# A minibinder against a clostridial hemerythrin family protein

The target is a hemerythrin family protein from Clostridia, possibly a single domain of a longer chain. Its site comprises a helical stretch near the C-terminus and a neighboring loop.

Target sequence: MKALFTPSLLTGDEMIDTHHKELFKRANDLFESIENKESAEKVQETLGFLADYTTYHFSEEEKLMEEVQYPKTEDHKKMHAALVEDVKNLALKLAAEGPTKDFEDQVNQKVVEWLYTHIKVNDQELAEYKNVRSQMDNLQ

Starting binder, 66 residues: PDLAAMTIPELLEYLAYVFTLEDPDERDMSLASVLDQLQIVAMIKMGGGTAEEIEALRERMRRRNQ

Co-folded model of the target and the binder:
Amino acid sequence: MKALFTPSLLTGDEMIDTHHKELFKRANDLFESIENKESAEKVQETLGFLADYTTYHFSEEEKLMEEVQYPKTEDHKKMHAALVEDVKNLALKLAAEGPTKDFEDQVNQKVVEWLYTHIKVNDQELAEYKNVRSQMDNLQ
Amino acid sequence: PDLAAMTIPELLEYLAYVFTLEDPDERDMSLASVLDQLQIVAMIKMGGGTAEEIEALRERMRRRNQ
Repeated sequence: MKALFTPSLLTGDEMIDTHHKELFKRANDLFESIENKESAEKVQETLGFLADYTTYHFSEEEKLMEEVQYPKTEDHKKMHAALVEDVKNLALKLAAEGPTKDFEDQVNQKVVEWLYTHIKVNDQELAEYKNVRSQMDNLQ
Repeated sequence: PDLAAMTIPELLEYLAYVFTLEDPDERDMSLASVLDQLQIVAMIKMGGGTAEEIEALRERMRRRNQ
């Protein structure tokens, strides 16, 4: 399983794009730990790194949204909270059942596919709003 | 709306409104007009735009709103 970060996922915002690349890297580290048959403890640790970075990234993105008074902030925060809840449920599944193929498939569906859609539908729009707002601020 | 008559604070309010639009085609067209108006404002404030270039942008905005 591999999460591919393609140029079509770029938002044009340096901070957001850097964070998204790291999320995909950590998702791939998790997939590699499963495919290399690493210990359950190592797989759990690798999921923890992904979960921690997800929380960090969403916190930074939400601070950005507040700073620029993004009109869709509340809807965006709800989407972030839903992913955080899904990652918690994945951690419980991993602890209960181990790193099965079904676990790997659920990570791909609930995290990686979610990220593709969220970036294309929501984060590219946020980055565009931020950019236009910055242009207006610079002309005042 | 007449974007050419707006101040920058009014354009900011309009920008926020544009990003609430549900129709992606309407949102994209409205945003393109905001960007054209910002380019006109930048040319006027900072120089470097000719009257012909500014009028071409205004004509583009008018055609978009038809």

All structures here are predicted, and each effect on binding is judged from how a model scores the interface, with nothing measured.

At the start, binder helix 1 lays I8, L11, L12, L15 and F19 along the target from Q140 to E125. Helix 2 contributes salt bridges from R27 to target E125 and E128, followed by mostly nonpolar contacts that run to target L139. Each trial mutates the current lead, the best design so far, and is compared with it.

## The two contacting helices

Trial 1 makes P24→L in helix 2, and predicted affinity falls steeply. Binder P24 has no stable contact with the target, yet the variant cannot be placed reliably. The contacts do not explain this, although proline may help set the local backbone shape.

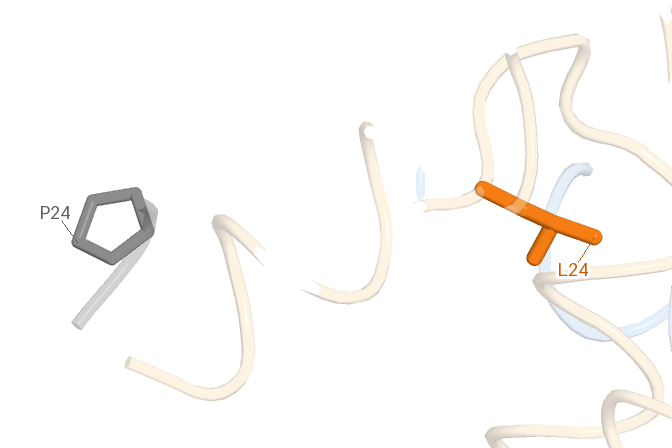
P24→L is shown with the variant laid onto the earlier pose, the old side chain gray and the new one orange; target residues, blue in these close-ups, are too distant to be drawn here. The close-ups each come from a single predicted structure, whose polar contacts are dashed; the text counts only contacts that most of the models share.

In trial 2, F19→V, L38→I and M46→Y together are far inferior by the score, and the binder adopts a different pose. F19 lies against target E125, E128 and Y129 and hydrogen bonds through its backbone to target K72, whereas V19 only grazes target L139. Y46 occupies much of the vacated surface, with a hydrogen bond to target E128, and I38 still meets target M136. The new tyrosine contacts apparently do not compensate for the original arrangement.

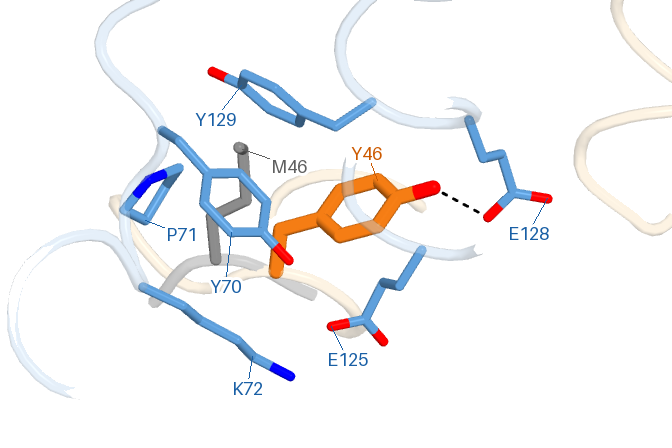
M46→Y is shown near target P71, E125, E128 and Y129, with the old binder laid onto the new pose.

Trial 3 pairs L15→F with F19→V and is predicted to diminish binding greatly. L15 reaches target Y129, V132, R133 and M136, but F15 keeps only the first two. V19 retains the backbone hydrogen bond while losing target E125 and E128. Binder T20 and M46 gain contacts, but I8 and L11 leave target M136 and L31 leaves target E128, suggesting that helix 1 no longer sits evenly along the site.

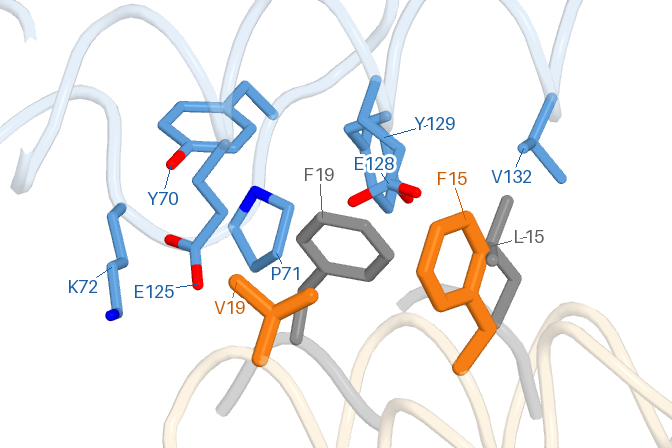
F19→V and L15→F are shown with target K72, E125, E128, Y129 and V132.

Trial 4, with D28→N and V41→R in helix 2, is computed to be favorable and becomes the current lead. Binder position 28 makes no lasting target contact before or after, and R41 and A42 now only brush target L139. The contacts therefore offer no explanation. Both mutations make the binder less negative, which might help near the target's acidic residues, but neither is tested alone.

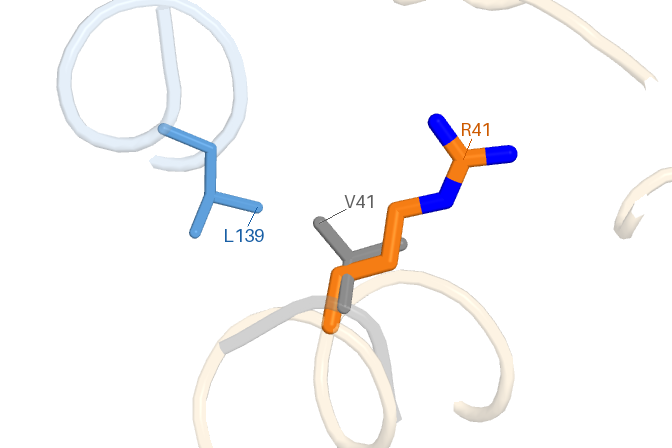
V41→R is shown beside target L139.

## The surface around target V132 and M136

Trial 5 combines L15→W, L31→S and A42→H, which is expected to reduce affinity sharply. No dependable binding mode emerges. Tryptophan may be too bulky for the space binder L15 fills, and serine offers little to replace L31 against target E128. A42 has only a marginal contact with target L139, and the effect of histidine there cannot be separated.

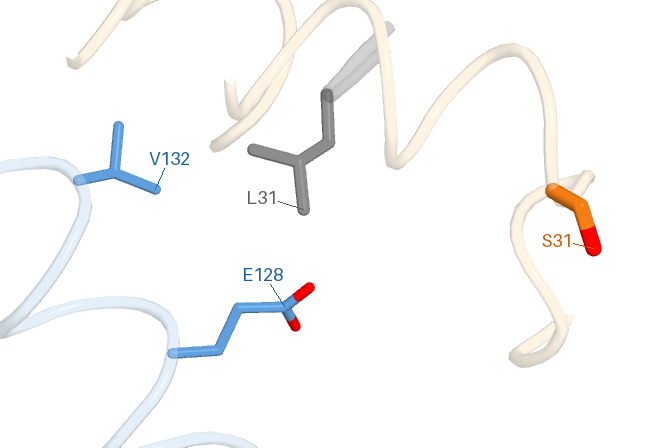
L31→S is shown near target E128 and V132, with the variant laid onto the earlier pose.

With L15→A and R41→M in trial 6, predicted affinity drops by a wide margin. Of the broad leucine contact, A15 keeps only a faint touch on target V132 and M136. M41 rests against target L139, but binder L38 loses that residue and L35 loses target V132. Alanine probably leaves the center underfilled, loosening helix 2 as well.

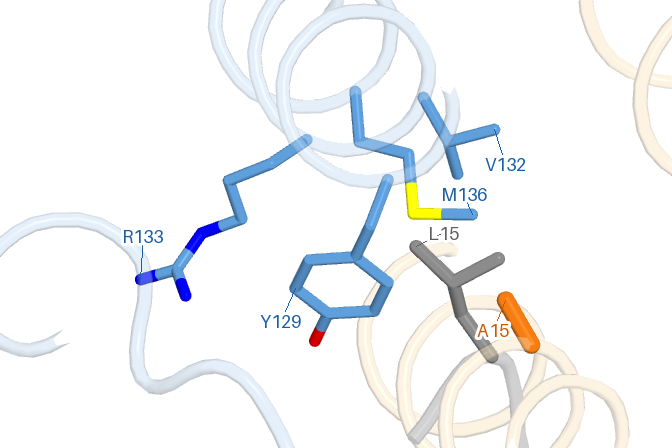
L15→A is shown with target Y129, V132, R133 and M136.

Trial 7 introduces L12→M, R27→N and A42→V and is computed to be strongly unfavorable, with no reliable placement. L12 normally lies against target R133 and M136, and A42 skims target L139. The clearest chemical change is at binder position 27, where a short, neutral asparagine cannot reproduce the salt bridges to target E125 and E128. That loss is a plausible cause, though it is not isolated.

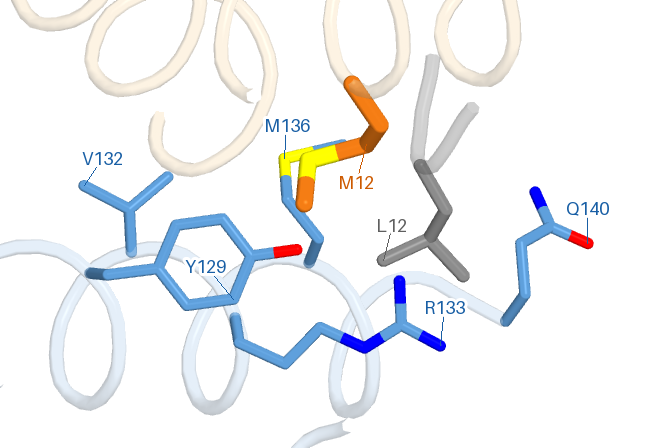
L12→M is shown near target R133, M136 and Q140.

The L15→S, F19→Y and R41→Y variant of trial 8 is far inferior by the score, and its position on the target is uncertain. Serine puts a small polar group where leucine covers target V132 and M136, which seems costly. Y19 adds a hydroxyl to the ring that faces target Y129, and Y41 replaces a light contact with target L139. Either might be tolerated alone.

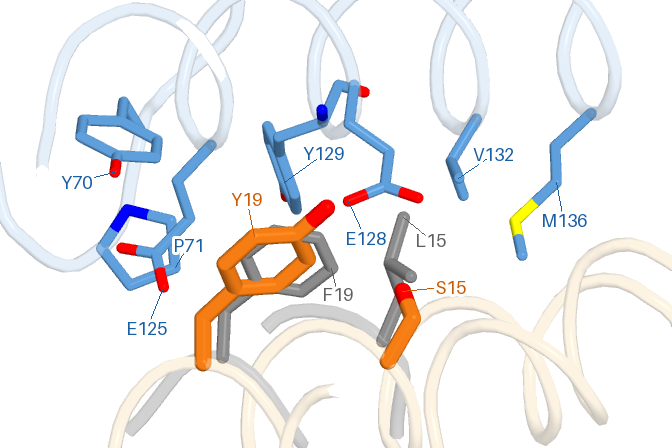
F19→Y and L15→S are shown with target E125, E128, Y129, V132 and M136.

In trial 9, I8→M and F19→S are predicted to diminish binding severely, again leaving the complex poorly defined. These mutations alter both ends of the helix 1 contact: I8 meets target M136, L139 and Q140, while F19 covers target E125, E128 and Y129. Serine cannot supply the surface of an aromatic ring, and flexible methionine may fit less snugly than isoleucine.

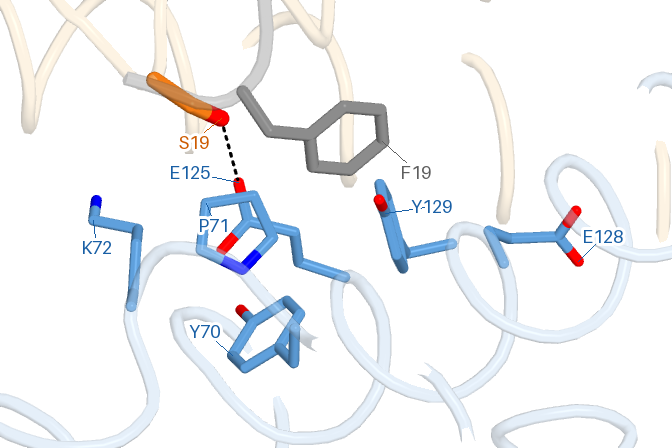
F19→S is shown near target K72, E125, E128 and Y129.

Trial 10 tests V34→L alone, and predicted affinity falls, though less drastically than in trial 9. Binder V34 sits at the fringe of target V132 and M136, and L34 makes fuller contact with M136. Added contact is thus no guarantee of a gain; the longer side chain may crowd a region that neighboring leucines already fill.

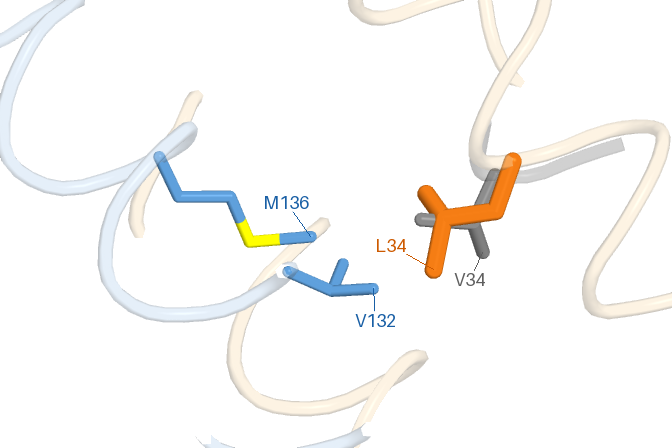
V34→L is shown beside target V132 and M136.

## Helix 1 and the borders of the site

Trial 11 makes L12→Q, which is expected to enhance affinity, and the mutation is carried into the current lead. Q12 preserves the contacts of leucine with target R133 and M136 and adds a hydrogen bond to target D137. This position appears to suit a side chain whose stem covers the methionine while its polar tip reaches the aspartate.

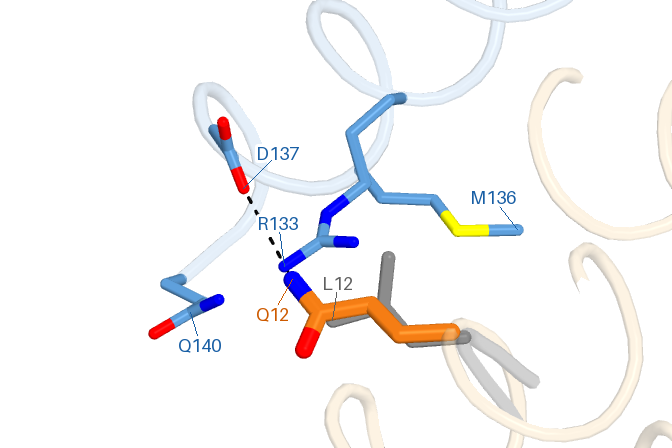
L12→Q is shown with target R133, M136, D137 and Q140.

For L11→W, A42→Q and K45→G in trial 12, the computed effect is highly unfavorable. W11 extends the leucine's contact from target M136 to L139, Q42 hydrogen bonds to target Q135, and binder L38 also reaches Q135. However, I8 loses target M136, and G45 gives up the hydrogen bonds that lysine makes to the backbone of target N138 and L139. Displacement by the tryptophan and loss of the lysine could both contribute.

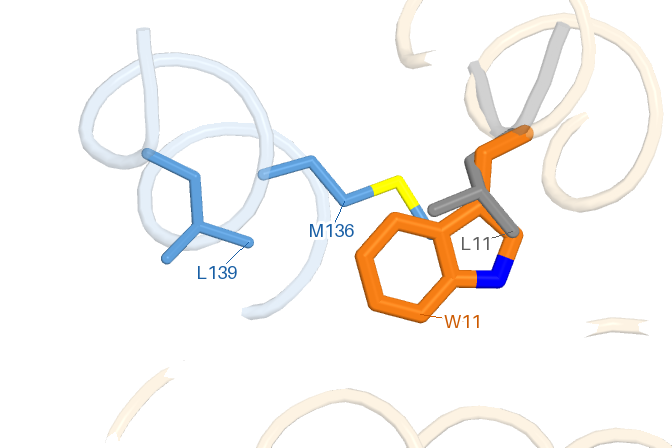
L11→W is shown beside target M136 and L139.

Trial 13, carrying I8→F, L11→Y and L38→K, is expected to reduce affinity greatly and yields no trustworthy pose. All three original binder residues touch target M136, and L38 also touches target L139. Two rings and a charge probably disrupt this compact aliphatic cluster.

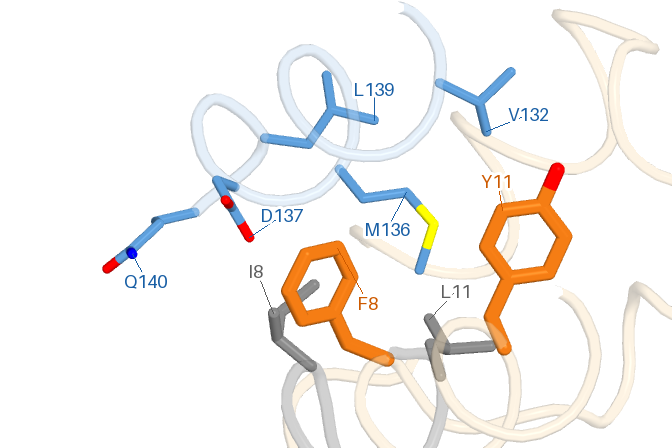
I8→F and L11→Y are shown near target M136, L139 and Q140.

Trial 14 brings together Q12→K, A16→R and M61→I and is predicted to boost binding; all three enter the current lead. K12 keeps the contacts with target R133 and M136 and replaces the hydrogen bond to target D137 with a salt bridge, despite the like charge of nearby R133. A16 touches only target P71, while R16 also lies along target Y129 and hydrogen bonds to the backbone of target Q69. Binder position 61, in helix 3, stays out of steady contact. The two basic residues are the likely contributors, but their shares are unresolved.

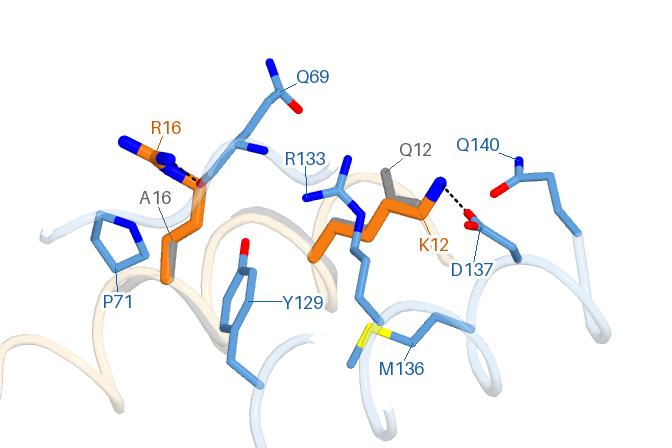
Q12→K and A16→R are shown with target Q69, P71, Y129, R133 and D137.

Trial 15 makes the single mutation R16→E and is much inferior by the score. E16 holds none of the arginine's contacts, and its carboxylate cannot donate a hydrogen bond to the target backbone. Binder F19 gains contact with target Y70, P71 and K72, while K12 and L15 lose target R133 and the salt bridge to target D137 breaks. Helix 1 appears to shift. Since earlier leads carry alanine here, the penalty may reflect the added acid as well as the missing arginine.

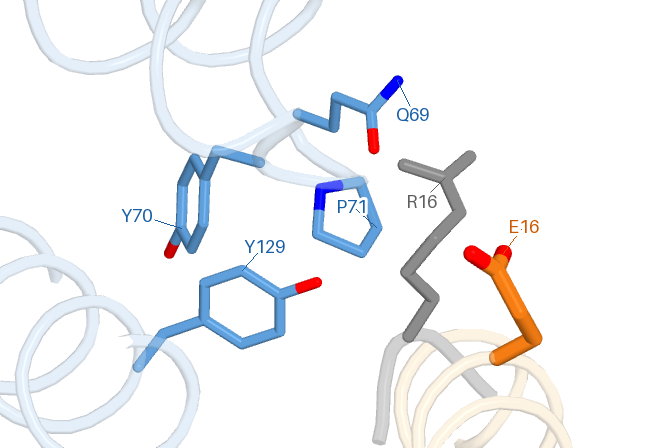
R16→E is shown near target Q69, Y70, P71 and Y129.

In trial 16, K12→R, L15→Y and L38→H cause a large fall in predicted affinity, and the binder has no well-determined position. Arginine keeps the charge that pairs with target D137, but polar rings replace two leucines that contact target M136. Those replacements seem the likelier cause, leaving the merit of R12 open.

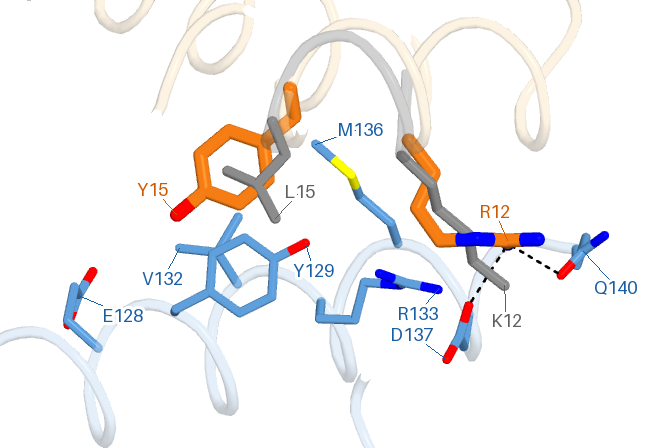
K12→R and L15→Y are shown with target Y129, V132, R133, M136 and D137.

## The resulting complex

The best design is that of trial 14, which differs from the start by L12→K, A16→R, D28→N, V41→R and M61→I. It is far superior to the starting binder by the score, and its interface is predicted with confidence.

Final binder: PDLAAMTIPELKEYLRYVFTLEDPDERNMSLASVLDQLQIRAMIKMGGGTAEEIEALRERIRRRNQ

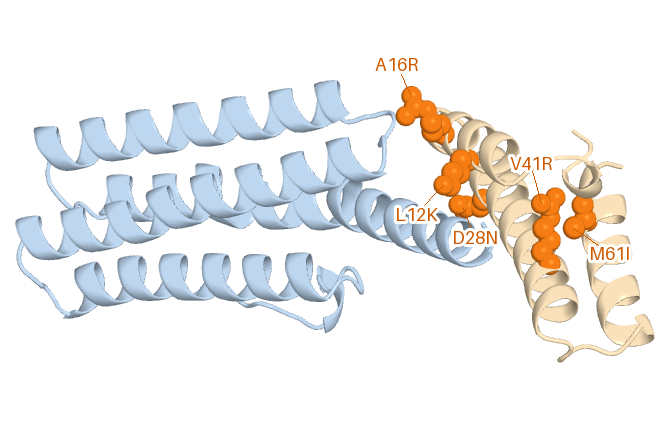
The whole final complex is shown with the target pale blue, the binder pale orange and the side chains that differ from the start as orange spheres.

## What the target wants from a binder

The predictions favor aliphatic side chains over target V132, M136 and L139, supplied by binder I8, L11, L15, L31, L35 and L38. Leucine at position 15 and phenylalanine at position 19, beside target Y129, appear central. Every variant replacing either scores far lower, although each also carries other mutations.

Around this core, the predictions favor long side chains that donate hydrogen bonds. Binder position 12 takes glutamine or lysine toward target D137, and R16 reaches the backbone of target Q69. R27 pairs with target E125 and E128, and K45 meets the backbone of target N138. N28, R41 and I61 come with predicted gains but have no established individual role.

Single mutations argue against glutamate at binder position 16 and leucine at positions 24 and 34. The combined mutations suggest avoiding bulky rings or charges in the aliphatic cluster, small residues at positions 15 and 19, and removal of R27 or K45.